The target is the molybdopterin synthase sulfur carrier subunit from Symbiobacterium thermophilum.

Target sequence: MVVKLFGNLRLHGGGSRVEVDLGEGRTVADLLDRLFALHPALRPHVVTPEGDALLPHVNIMLNGRLIRDLQGLQTPVSEQDSVAIFPPSAGG

Starting binder, a nanobody, numbered sequentially along the chain shown: QVQLVESGGGLVQAGGSLRLSCAASGFTIPPDIMYWYRQAPGKEREWVAAIDVSEGDTEYADSVKGRFTISRDNAKNTVYLQMNSLKPEDTAVYYCYVGQDGEYWGQGTQVTVSA

A model of the two together, with the target as the first chain:
């Protein structure tokens, strides 16, 4: 599946689009773990050091919906889904 | 002081169009990511659209895809929401939003779509 990266996340993820194999993963958290395995520099810009929450003002959209309006990091995801990650609004 | 100022709301018949503006000022670092949200009476605020003003990349809620377009001016200080093919369900107060070192909301602009 393709993850779209916005703002300065492109610098840490090697571009605006990252192909990620979800494998046996079932949630946005699982997708993020696989994304960070490909591009470790993304992790400190997306999640807390504990990895259990998004950083302040980071937003993830799943099929045109904010995951905060769904089940957050535990939101179900599949290979057919569209995911976009937005950083905090500061240029950087 | 940080300000977000929306304008361009009004009353329009179903099928009509409106263009909203959001002017950002007072940020130490100009925002690169700007959002539109809306809140209908008695409902929770919902996300509508987002733009990365540095690249012009955009995302939309499914309910507005193909009808609404978010854009920016050349100076990147103002974002717009062009709303076409408006429906009564689009009636809401529309807010622009920036998440930076805090949460910044505008005062909102009322959009009313009559049948």
């Amino acid at each position: 599946m393709v993850v779209k990266l916005f703002g300065n996340l492109r610098l840490h993820g090697g571009g605006s689009r990252v192909e990620v194999d979800l494998g046996e993963g079932r949630t946005v958290a699982d997708l993020l773990d696989r994304l960070f395995a490909l591009h470790p520099a993304l992790r400190p810009h997306v999640v807390t050091p504990e990895g259990d929450a998004l950083l302040p003002h980071v937003n993830i959209m799943l099929n045109g919906r904010l995951i905060r309006d769904l089940q957050g990091l535990q939101t179900p995801v599949s290979e057919q889904d569209s995911v976009a990650i937005f950083p905090p609004s500061a240029g950087g | 002081q940080v300000q977000l100022v929306e304008s361009g709301g009004g009353l329009v018949q179903a099928g009509g169009s409106l263009r909203l503006s959001c002017a950002a000022s007072g940020f130490t670092i100009p925002p690169d990511i700007m959002y539109w949200y809306r809140q209908a009476p008695g409902k929770e605020r919902e996300w509508v659209a987002a733009i990365d003003v540095s690249e012009g990349d955009t995302e939309y809620a499914d309910s507005v895809k193909g009808r609404f377009t978010i854009s920016r001016d050349n100076a990147k200080n103002t974002v717009y929401l062009q709303m076409n093919s408006l429906k009564p369900e689009d009636t809401a107060v529309y807010y622009c939003y920036v998440g930076q070192d805090g949460e910044y909301w505008g005062q909102g602009t009322q959009v009313t779509v009559s049948a």

Everything said here about structure and binding comes from computer-predicted complexes, judged at the modelled interface; none of it was measured.

## I33Q

The first variant changes the binder's I33, in CDR1, to glutamine. In the template, I33 lies against the target's F86, P87 and S89, and its backbone hydrogen-bonds to S89. The replacement keeps a mid-sized side chain but exchanges a greasy one for a polar one.

Introduced into this binder, I33Q is predicted to be a severe setback for binding, and the template stays as it was. The model no longer settles on a reliable placement for the variant, so no new contacts can be read. A likely reason is that glutamine's polar amide is poorly suited to a site lined by F86 and P87.

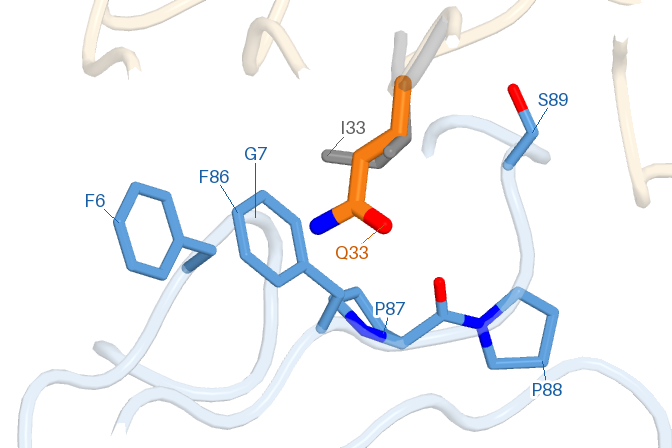
I33Q laid onto the earlier design's pose, with the old side chain in gray, the new one in orange and target residues F6, G7, F86, P87, P88 and S89 in blue. Here and below, any dashes link polar atoms that lie close in one sampled model; the description keeps to bonds found in a majority of the models.

## D52G

D52 sits in the binder's CDR2. Its side chain hydrogen-bonds to the backbone of the target's G7 and forms a salt bridge with the target's R10. Glycine takes the whole side chain away.

Carrying D52G, the binder is predicted to bind far worse than the template, which is kept. The predicted complex loses its definition, leaving no trustworthy contacts to list. The probable cause is simple: glycine has no carboxylate with which to answer R10's positive charge.

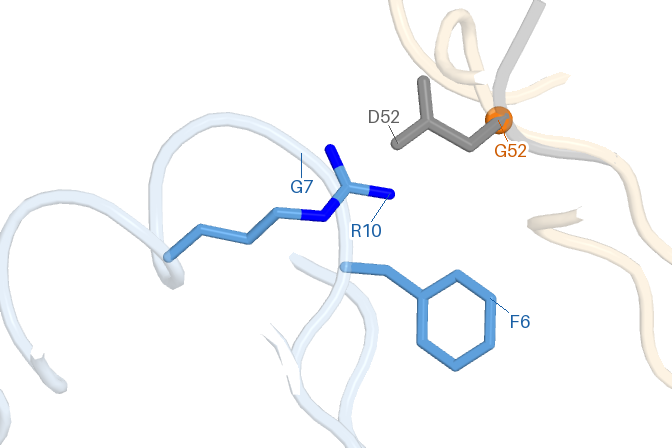
D52G laid onto the earlier design's pose, with target residues F6, G7 and R10.

## D101E

D101, in CDR3, makes only marginal contact with the target's H57. The replacement, glutamate, carries the same negative charge on a side chain one carbon longer.

The predicted annotation for D101E is strongly affinity-reducing, and the template is unchanged. The variant yields no dependable pose. The slight contact at H57 does not explain so large an effect; the extra length may be hard to accommodate in this loop, but that is only an inference.

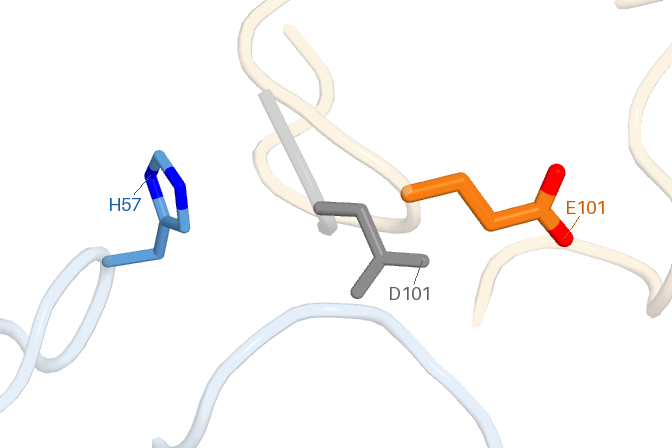
D101E laid onto the earlier design's pose, with target residue H57.

## D32T and G99H

This variant carries two replacements. D32, in CDR1, and G99, in CDR3, each pair backbone to backbone with the target's S89. Threonine removes the charge at position 32, while histidine puts a bulky ring where glycine had no side chain.

The binder with D32T and G99H is expected to bind the target far less avidly than the template, which therefore remains. Neither new residue can be placed with confidence. Bulk at position 99 could plausibly disturb the close backbone pairing with S89, but the two changes came together and neither can be singled out.

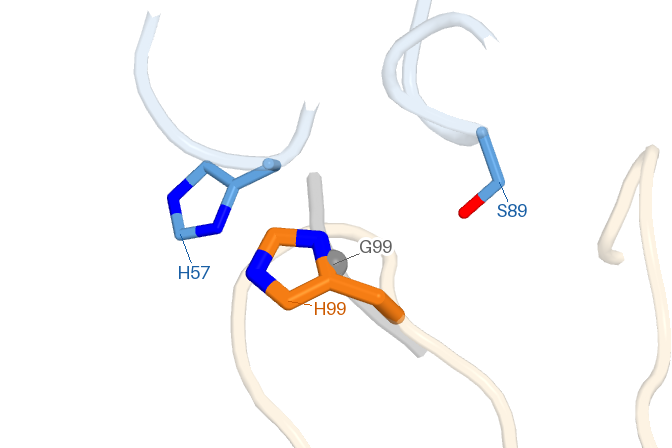
Close-up of G99H, with target residues H57 and S89.

## I33L

Position 33 returns, this time with leucine. The template's I33 still rests on the target's F86, P87 and S89 and hydrogen-bonds to S89 through its backbone. Leucine is just as greasy and has the same number of atoms; only the branching of the side chain differs.

For this binder, I33L is predicted to hinder binding badly, and the template stands. Once more the model finds no firm placement. Since hydrophobic character is preserved, the inference is that shape matters here as well as greasiness.

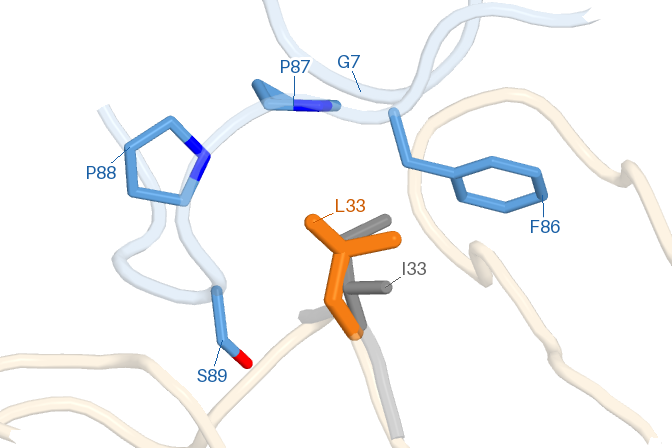
I33L laid onto the earlier design's pose, with target residues G7, F86, P87, P88 and S89.

## P31E

P31, in CDR1, rests against the target's S89, next to two binder residues that also engage S89. Glutamate replaces a compact, rigid, uncharged residue with a long, flexible, negatively charged one.

Introduced into this binder, P31E is predicted to be a major setback for binding, so the template carries on unaltered. The predicted pose is too uncertain to show what E31 would touch. Glutamate probably gives up proline's snug contact without finding a positively charged partner, as S89 offers none.

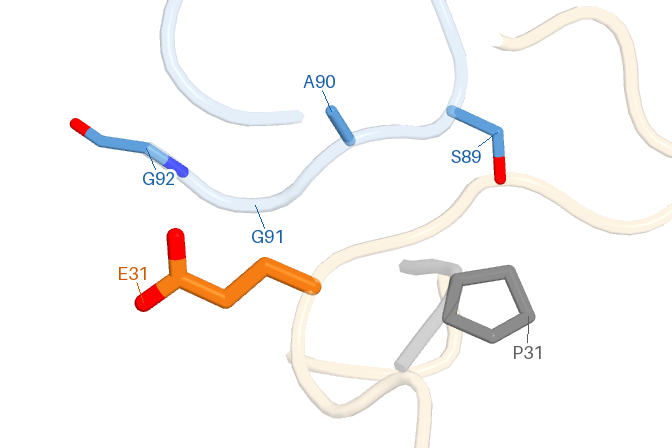
P31E laid onto the earlier design's pose, with target residues S89, A90, G91 and G92.

## I29Y and G102D

Two replacements arrive together. I29, in CDR1, has no steady contact with the target, and G102, in CDR3, only grazes H57. Tyrosine brings a large aromatic ring to the first position; aspartate brings a negative charge to the second.

Carrying I29Y and G102D, the binder is predicted to bind better than the template, and it becomes the new template. Y29 now lies against the target's G91 and G92, while D102 still only grazes H57. Nearby, the side chain of D32 gains hydrogen bonds to S89 and to the backbone of A90, along with packing on A90. D32's backbone pairing with S89 and Q100's backbone bond to H57 disappear. The ring at position 29 plausibly helps by covering the target's glycine-rich tail, though the pair cannot be separated here.

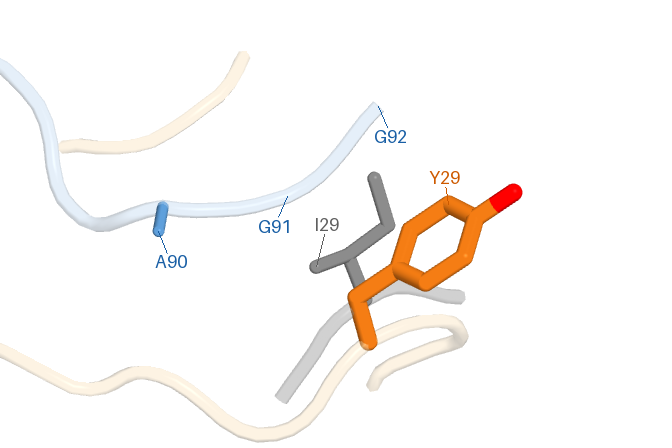
Close-up of I29Y, with target residues A90, G91 and G92.

## Q100S

In the new template, Q100, in CDR3, packs against the target's S89, and its side chain hydrogen-bonds to the backbone of A90. Serine is also polar but much shorter.

The predicted annotation for Q100S is affinity-enhancing, and the variant becomes the template. S100 keeps its contact with S89 but gives up the hydrogen bond to A90. F27 now packs on G91, while Y29 loses its packing there and D32 loses its packing on A90. On a tally of contacts this looks like an even trade, so the contacts do not fully explain the gain. A smaller side chain may simply suit this crowded stretch better.

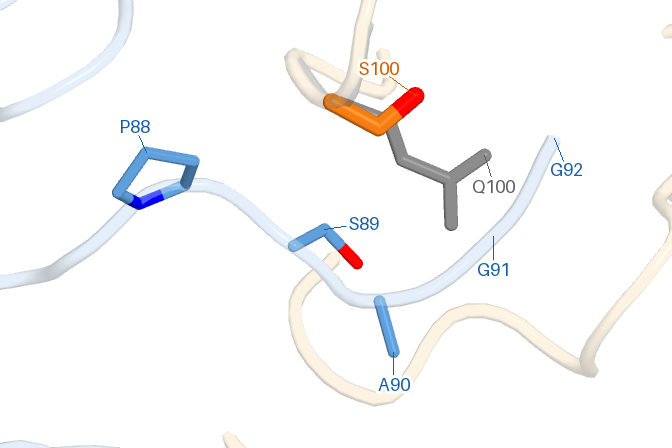
Close-up of Q100S, with target residues P88, S89, A90, G91 and G92.

## D57E

D57, in CDR2, packs on the target's F6 and forms a salt bridge with R10. Glutamate retains the charge and adds one carbon of length.

The binder with D57E is expected to bind the target far less avidly than the template, which is retained. E57 still packs on F6, but its salt bridge with R10 is gone. Elsewhere, T28 reaches G92 and D32 gains backbone pairing and packing with A90, whereas S100 loses its contact with S89. The lost charge pairing is a reasonable suspect, though it may not account for the whole drop.

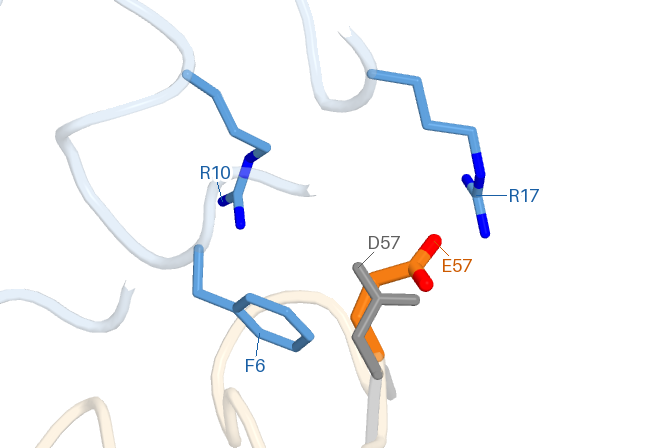
Close-up of D57E, with target residues F6, R10 and R17.

## D57N

The same position is tried with asparagine. D57 again starts from its packing on F6 and its salt bridge with R10. Asparagine is almost identical in size to aspartate but carries no charge.

For this binder, D57N is predicted to hinder binding, and the template does not change. The binder shifts on the target. N57 packs on F6 and S16 and hydrogen-bonds to the backbone of L5. D32 turns to R10, forming a salt bridge and packing on G7, and I33 touches F6. In exchange, D32 loses its hydrogen bonds to S89, and F27 leaves G91. Without a charge at position 57, R10 probably loses a partner there, and the new contacts do not make up for the change.

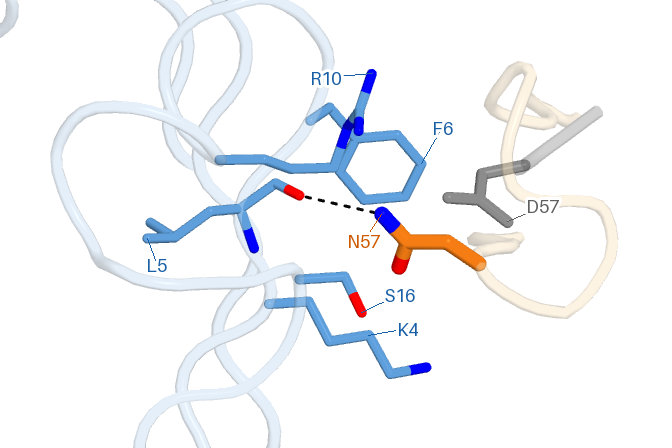
Close-up of D57N, with target residues K4, L5, F6, R10 and S16.

## G99E

G99, in CDR3, pairs backbone to backbone with the target's S89. Glutamate adds a long, charged side chain to a residue that had none.

Introduced into this binder, G99E is predicted to be a large setback for binding, and the template is kept. Yet E99 makes many contacts of its own: hydrogen bonds to H57 and N59, packing on H57 and a salt bridge with R68, all while keeping the backbone pairing with S89. The cost appears elsewhere, as I33 loses F86, W47 loses L66 and S54 loses a hydrogen bond to R10. The likely lesson is that the added bulk displaces established contacts worth more than the polar ones it brings.

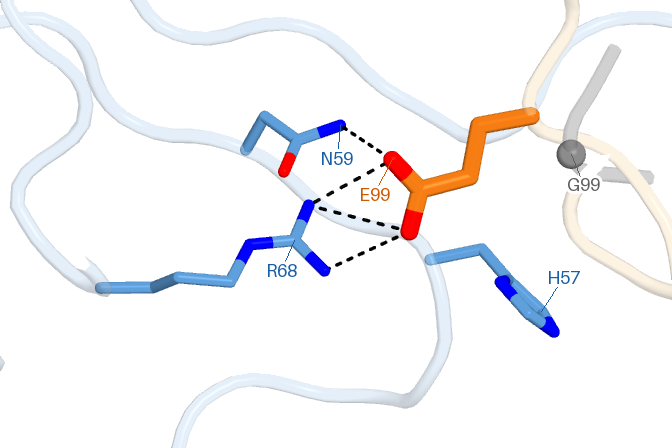
Close-up of G99E, with target residues H57, N59 and R68.

## E59D

E59, in CDR2, does two jobs. It forms a salt bridge with the target's K4, and it packs on F6, A84 and F86. Aspartate has the same charge on a side chain one carbon shorter.

Carrying E59D, the binder is predicted to bind far worse than the template, which holds its place. No dependable pose emerges. Because charge is conserved, length is the natural suspect: the shorter side chain may be unable to serve K4 and the hydrophobic neighbors together.

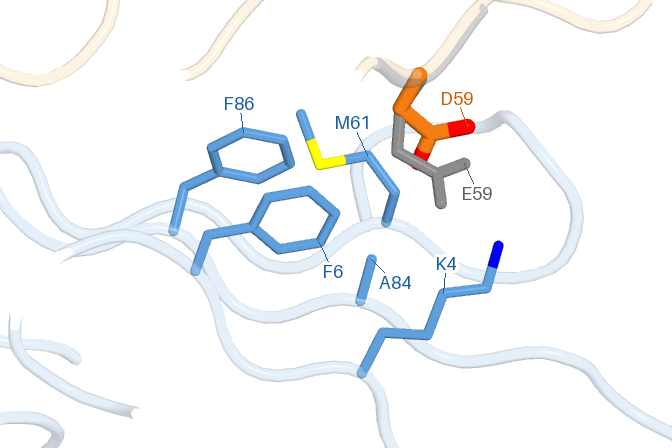
E59D laid onto the earlier design's pose, with target residues K4, F6, M61, A84 and F86.

## I33N and G99Q

Two positions seen before now change together. I33 packs on F86, P87 and S89 and hydrogen-bonds to S89 through its backbone; G99 pairs with S89 backbone to backbone. Asparagine is smaller and polar, and glutamine adds a sizeable polar side chain.

The predicted annotation for I33N with G99Q is strongly affinity-reducing, leaving the template in place. The model offers no clear account of where either residue goes. Loss of hydrophobic contact at position 33 and added bulk at 99 would both be expected to hurt, but their shares cannot be separated.

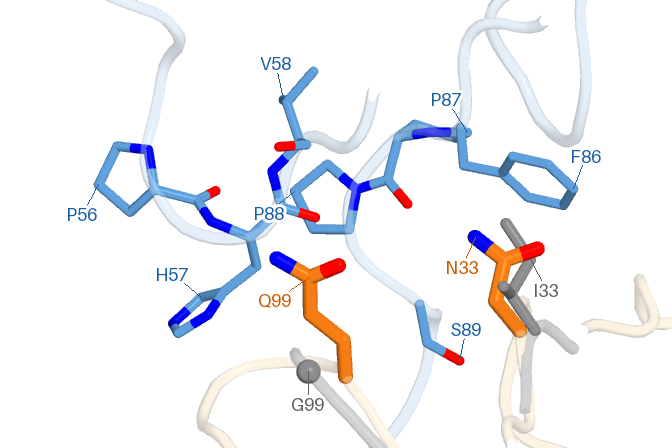
I33N and G99Q laid onto the earlier design's pose, with target residues P56, H57, V58, F86, P87, P88 and S89.

## T58A

T58, in CDR2, lies between two contact residues but only skims the target's F6 itself. Alanine trims it to a single methyl group and removes its hydroxyl.

The binder with T58A is expected to bind the target more avidly than the template, and it becomes the new one. A58 still only skims F6. The visible gain is in CDR1, where Y29 now pairs backbone to backbone with G91 and packs on it. How a change at position 58 leads to this is not evident from the contacts, so the benefit is best regarded as indirect.

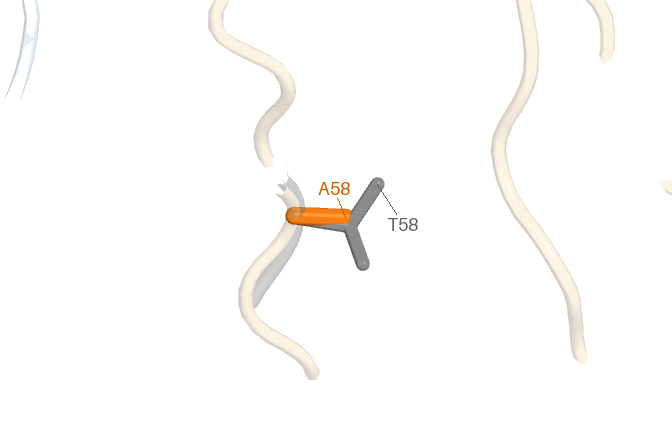
Close-up of T58A, where no target residue is close enough to be drawn.

## D57E beside A58

The aspartate-to-glutamate replacement is tried again, now with alanine next door. In this template D57 packs on F6, but its salt bridge with R10 is no longer seen.

For this binder, D57E is predicted to be binding-neutral, and the template is left as it is. E57 keeps the packing on F6, and the neighboring E55 gains a salt bridge with R10. Earlier, the same replacement coincided with the loss of a salt bridge from position 57; here there was none to lose, which may be why the effect differs.

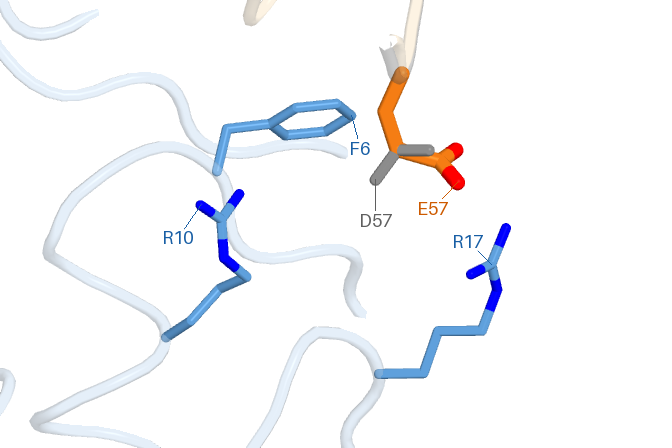
Close-up of D57E in the later template, with target residues F6, R10 and R17.

## S100G and D101S

Two adjacent CDR3 residues change. S100 packs on the target's S89, and D101 now packs on G92. Glycine strips the side chain from position 100, and serine removes the charge from 101.

Introduced into this binder, S100G with D101S is predicted to be a setback for binding, so the template persists. G100 gains a backbone hydrogen bond to H57 but no longer packs on S89, and S101 barely meets G92. F27 picks up G92, while Y29 loses its backbone pairing with G91. The smaller side chains probably leave the target's tail less well held, with no way to divide the effect between them.

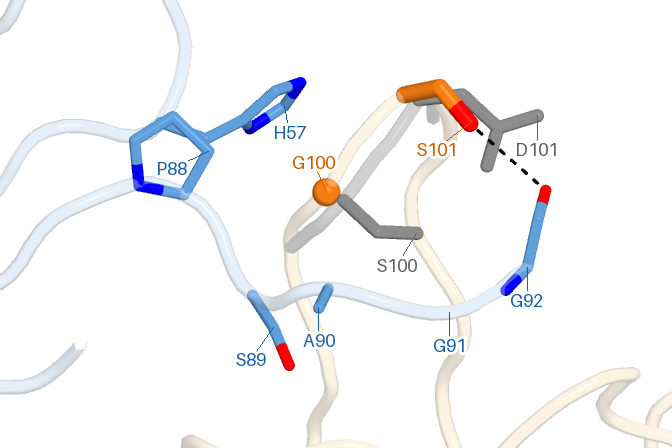
Close-up of S100G and D101S, with target residues H57, P88, S89, A90, G91 and G92.

## D52Q and D57I

Both replacements remove a negative charge from CDR2. D52 hydrogen-bonds to the backbone of G7 and forms a salt bridge with R10; D57 packs on F6. Glutamine is polar but neutral, and isoleucine is purely hydrophobic.

Carrying D52Q and D57I, the binder is predicted to bind far worse than the template, which survives intact. The pose cannot be resolved with confidence. Losing the acid that faces R10 is a likely contributor, but the paired changes prevent a firm assignment.

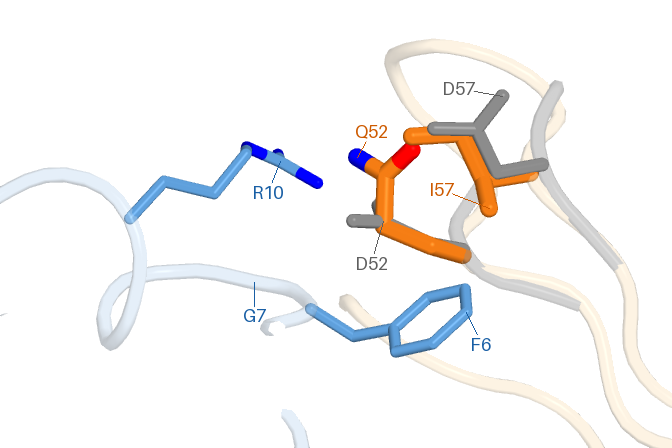
D52Q and D57I laid onto the earlier design's pose, with target residues F6, G7 and R10.

## Y35I

Y35, in CDR1, packs on the target's N59 and hydrogen-bonds to it. Isoleucine is smaller and has no polar group in its side chain.

The predicted annotation for Y35I is strongly affinity-reducing, and the template remains. I35 scarcely meets N59, and the hydrogen bond is lost. D52 gains packing on F6, but D62 loses its backbone pairing with G64. The likeliest reason is that isoleucine cannot satisfy a polar partner such as N59.

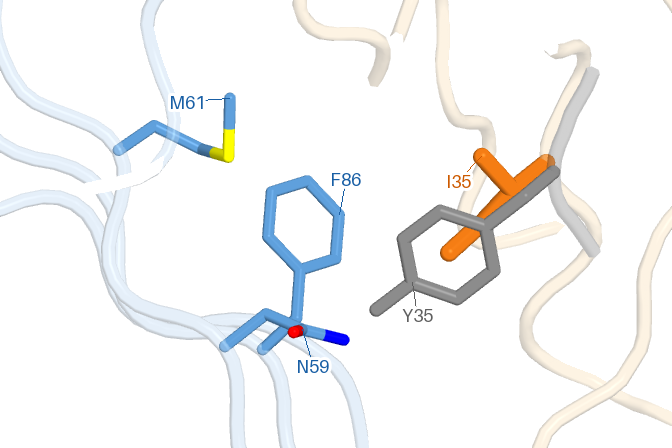
Close-up of Y35I, with target residues N59, M61 and F86.

## Y29I and D102S

The last variant revisits a pair of positions that changed together before. Y29 pairs with G91 through its backbone and packs on it; D102 barely touches H57. Isoleucine gives up the aromatic ring, and serine the charge.

The binder with Y29I and D102S is expected to bind the target about as avidly as the template, which is not replaced. I29 keeps the backbone pairing with G91 but loses the packing, and S102 touches H57 as lightly as D102 did. The retained pairing may be enough to hold this edge of the interface.

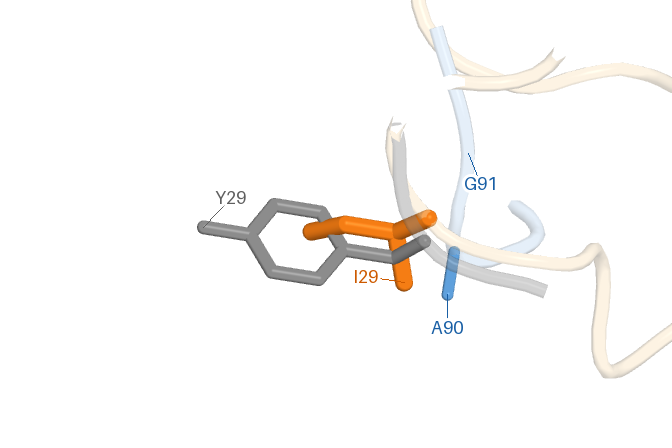
Close-up of Y29I, with target residues A90 and G91.

## The resulting design

The best design overall is the template from T58A. It differs from the starting binder by I29Y, G102D, Q100S and T58A, and is predicted to bind far better than that start.

Final binder sequence: QVQLVESGGGLVQAGGSLRLSCAASGFTYPPDIMYWYRQAPGKEREWVAAIDVSEGDAEYADSVKGRFTISRDNAKNTVYLQMNSLKPEDTAVYYCYVGSDDEYWGQGTQVTVSA

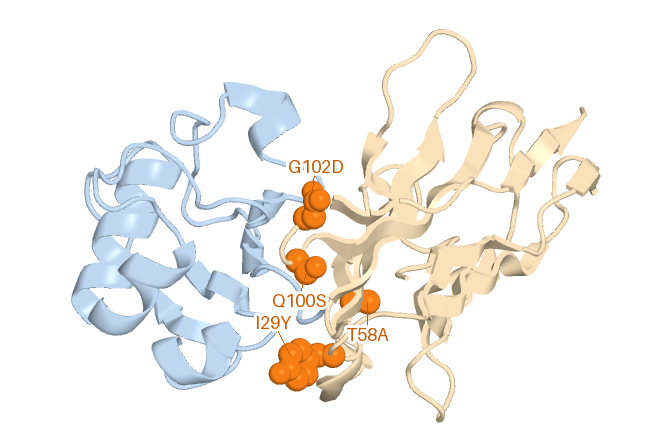
The whole final complex, with the target in pale blue, the binder in pale orange and the side chains that differ from the start as orange spheres.

## What this target wants from a binder

The predictions favor a binder that meets three features of this target: a hydrophobic patch around F6 and F86, positive charges at K4 and R10, and a slender tail running from S89 to G92.

For the patch, they favor isoleucine at position 33. Glutamine and leucine both fare far worse there, as does asparagine in a paired change, so neither a polar side chain nor a differently branched one is a safe substitute. Beside it, tyrosine at 35 suits N59, and a hydrophobic stand-in does not.

For the charges, they favor acids of the proper length. Glutamate at 59 serves K4 and the patch together, and shortening it is costly. Aspartate at 52 answers R10; removing its side chain is harmful, and the paired change to glutamine points the same way. Aspartate is also the safer choice at 57, where asparagine does worse and glutamate ranges from very harmful to neutral depending on the surrounding sequence.

For the tail, they favor compact residues that fit closely. Proline at 31 outperforms glutamate. Glycine at 99 is best left alone: glutamate is harmful by itself, even with many new contacts, and histidine and glutamine fail in paired changes. Serine at 100 improves on glutamine, while aspartate at 101 should not be lengthened. Tyrosine at 29 arrived in a favorable pair, but a later pair that removed it was neutral, so its own value remains open. Alanine at 58 helps without a clear direct contact.

What to avoid, then, is polarity against the patch, lost or misplaced acids near K4 and R10, and bulk where the binder's backbone meets S89. A new contact is not a gain in itself if it displaces those already holding the interface together.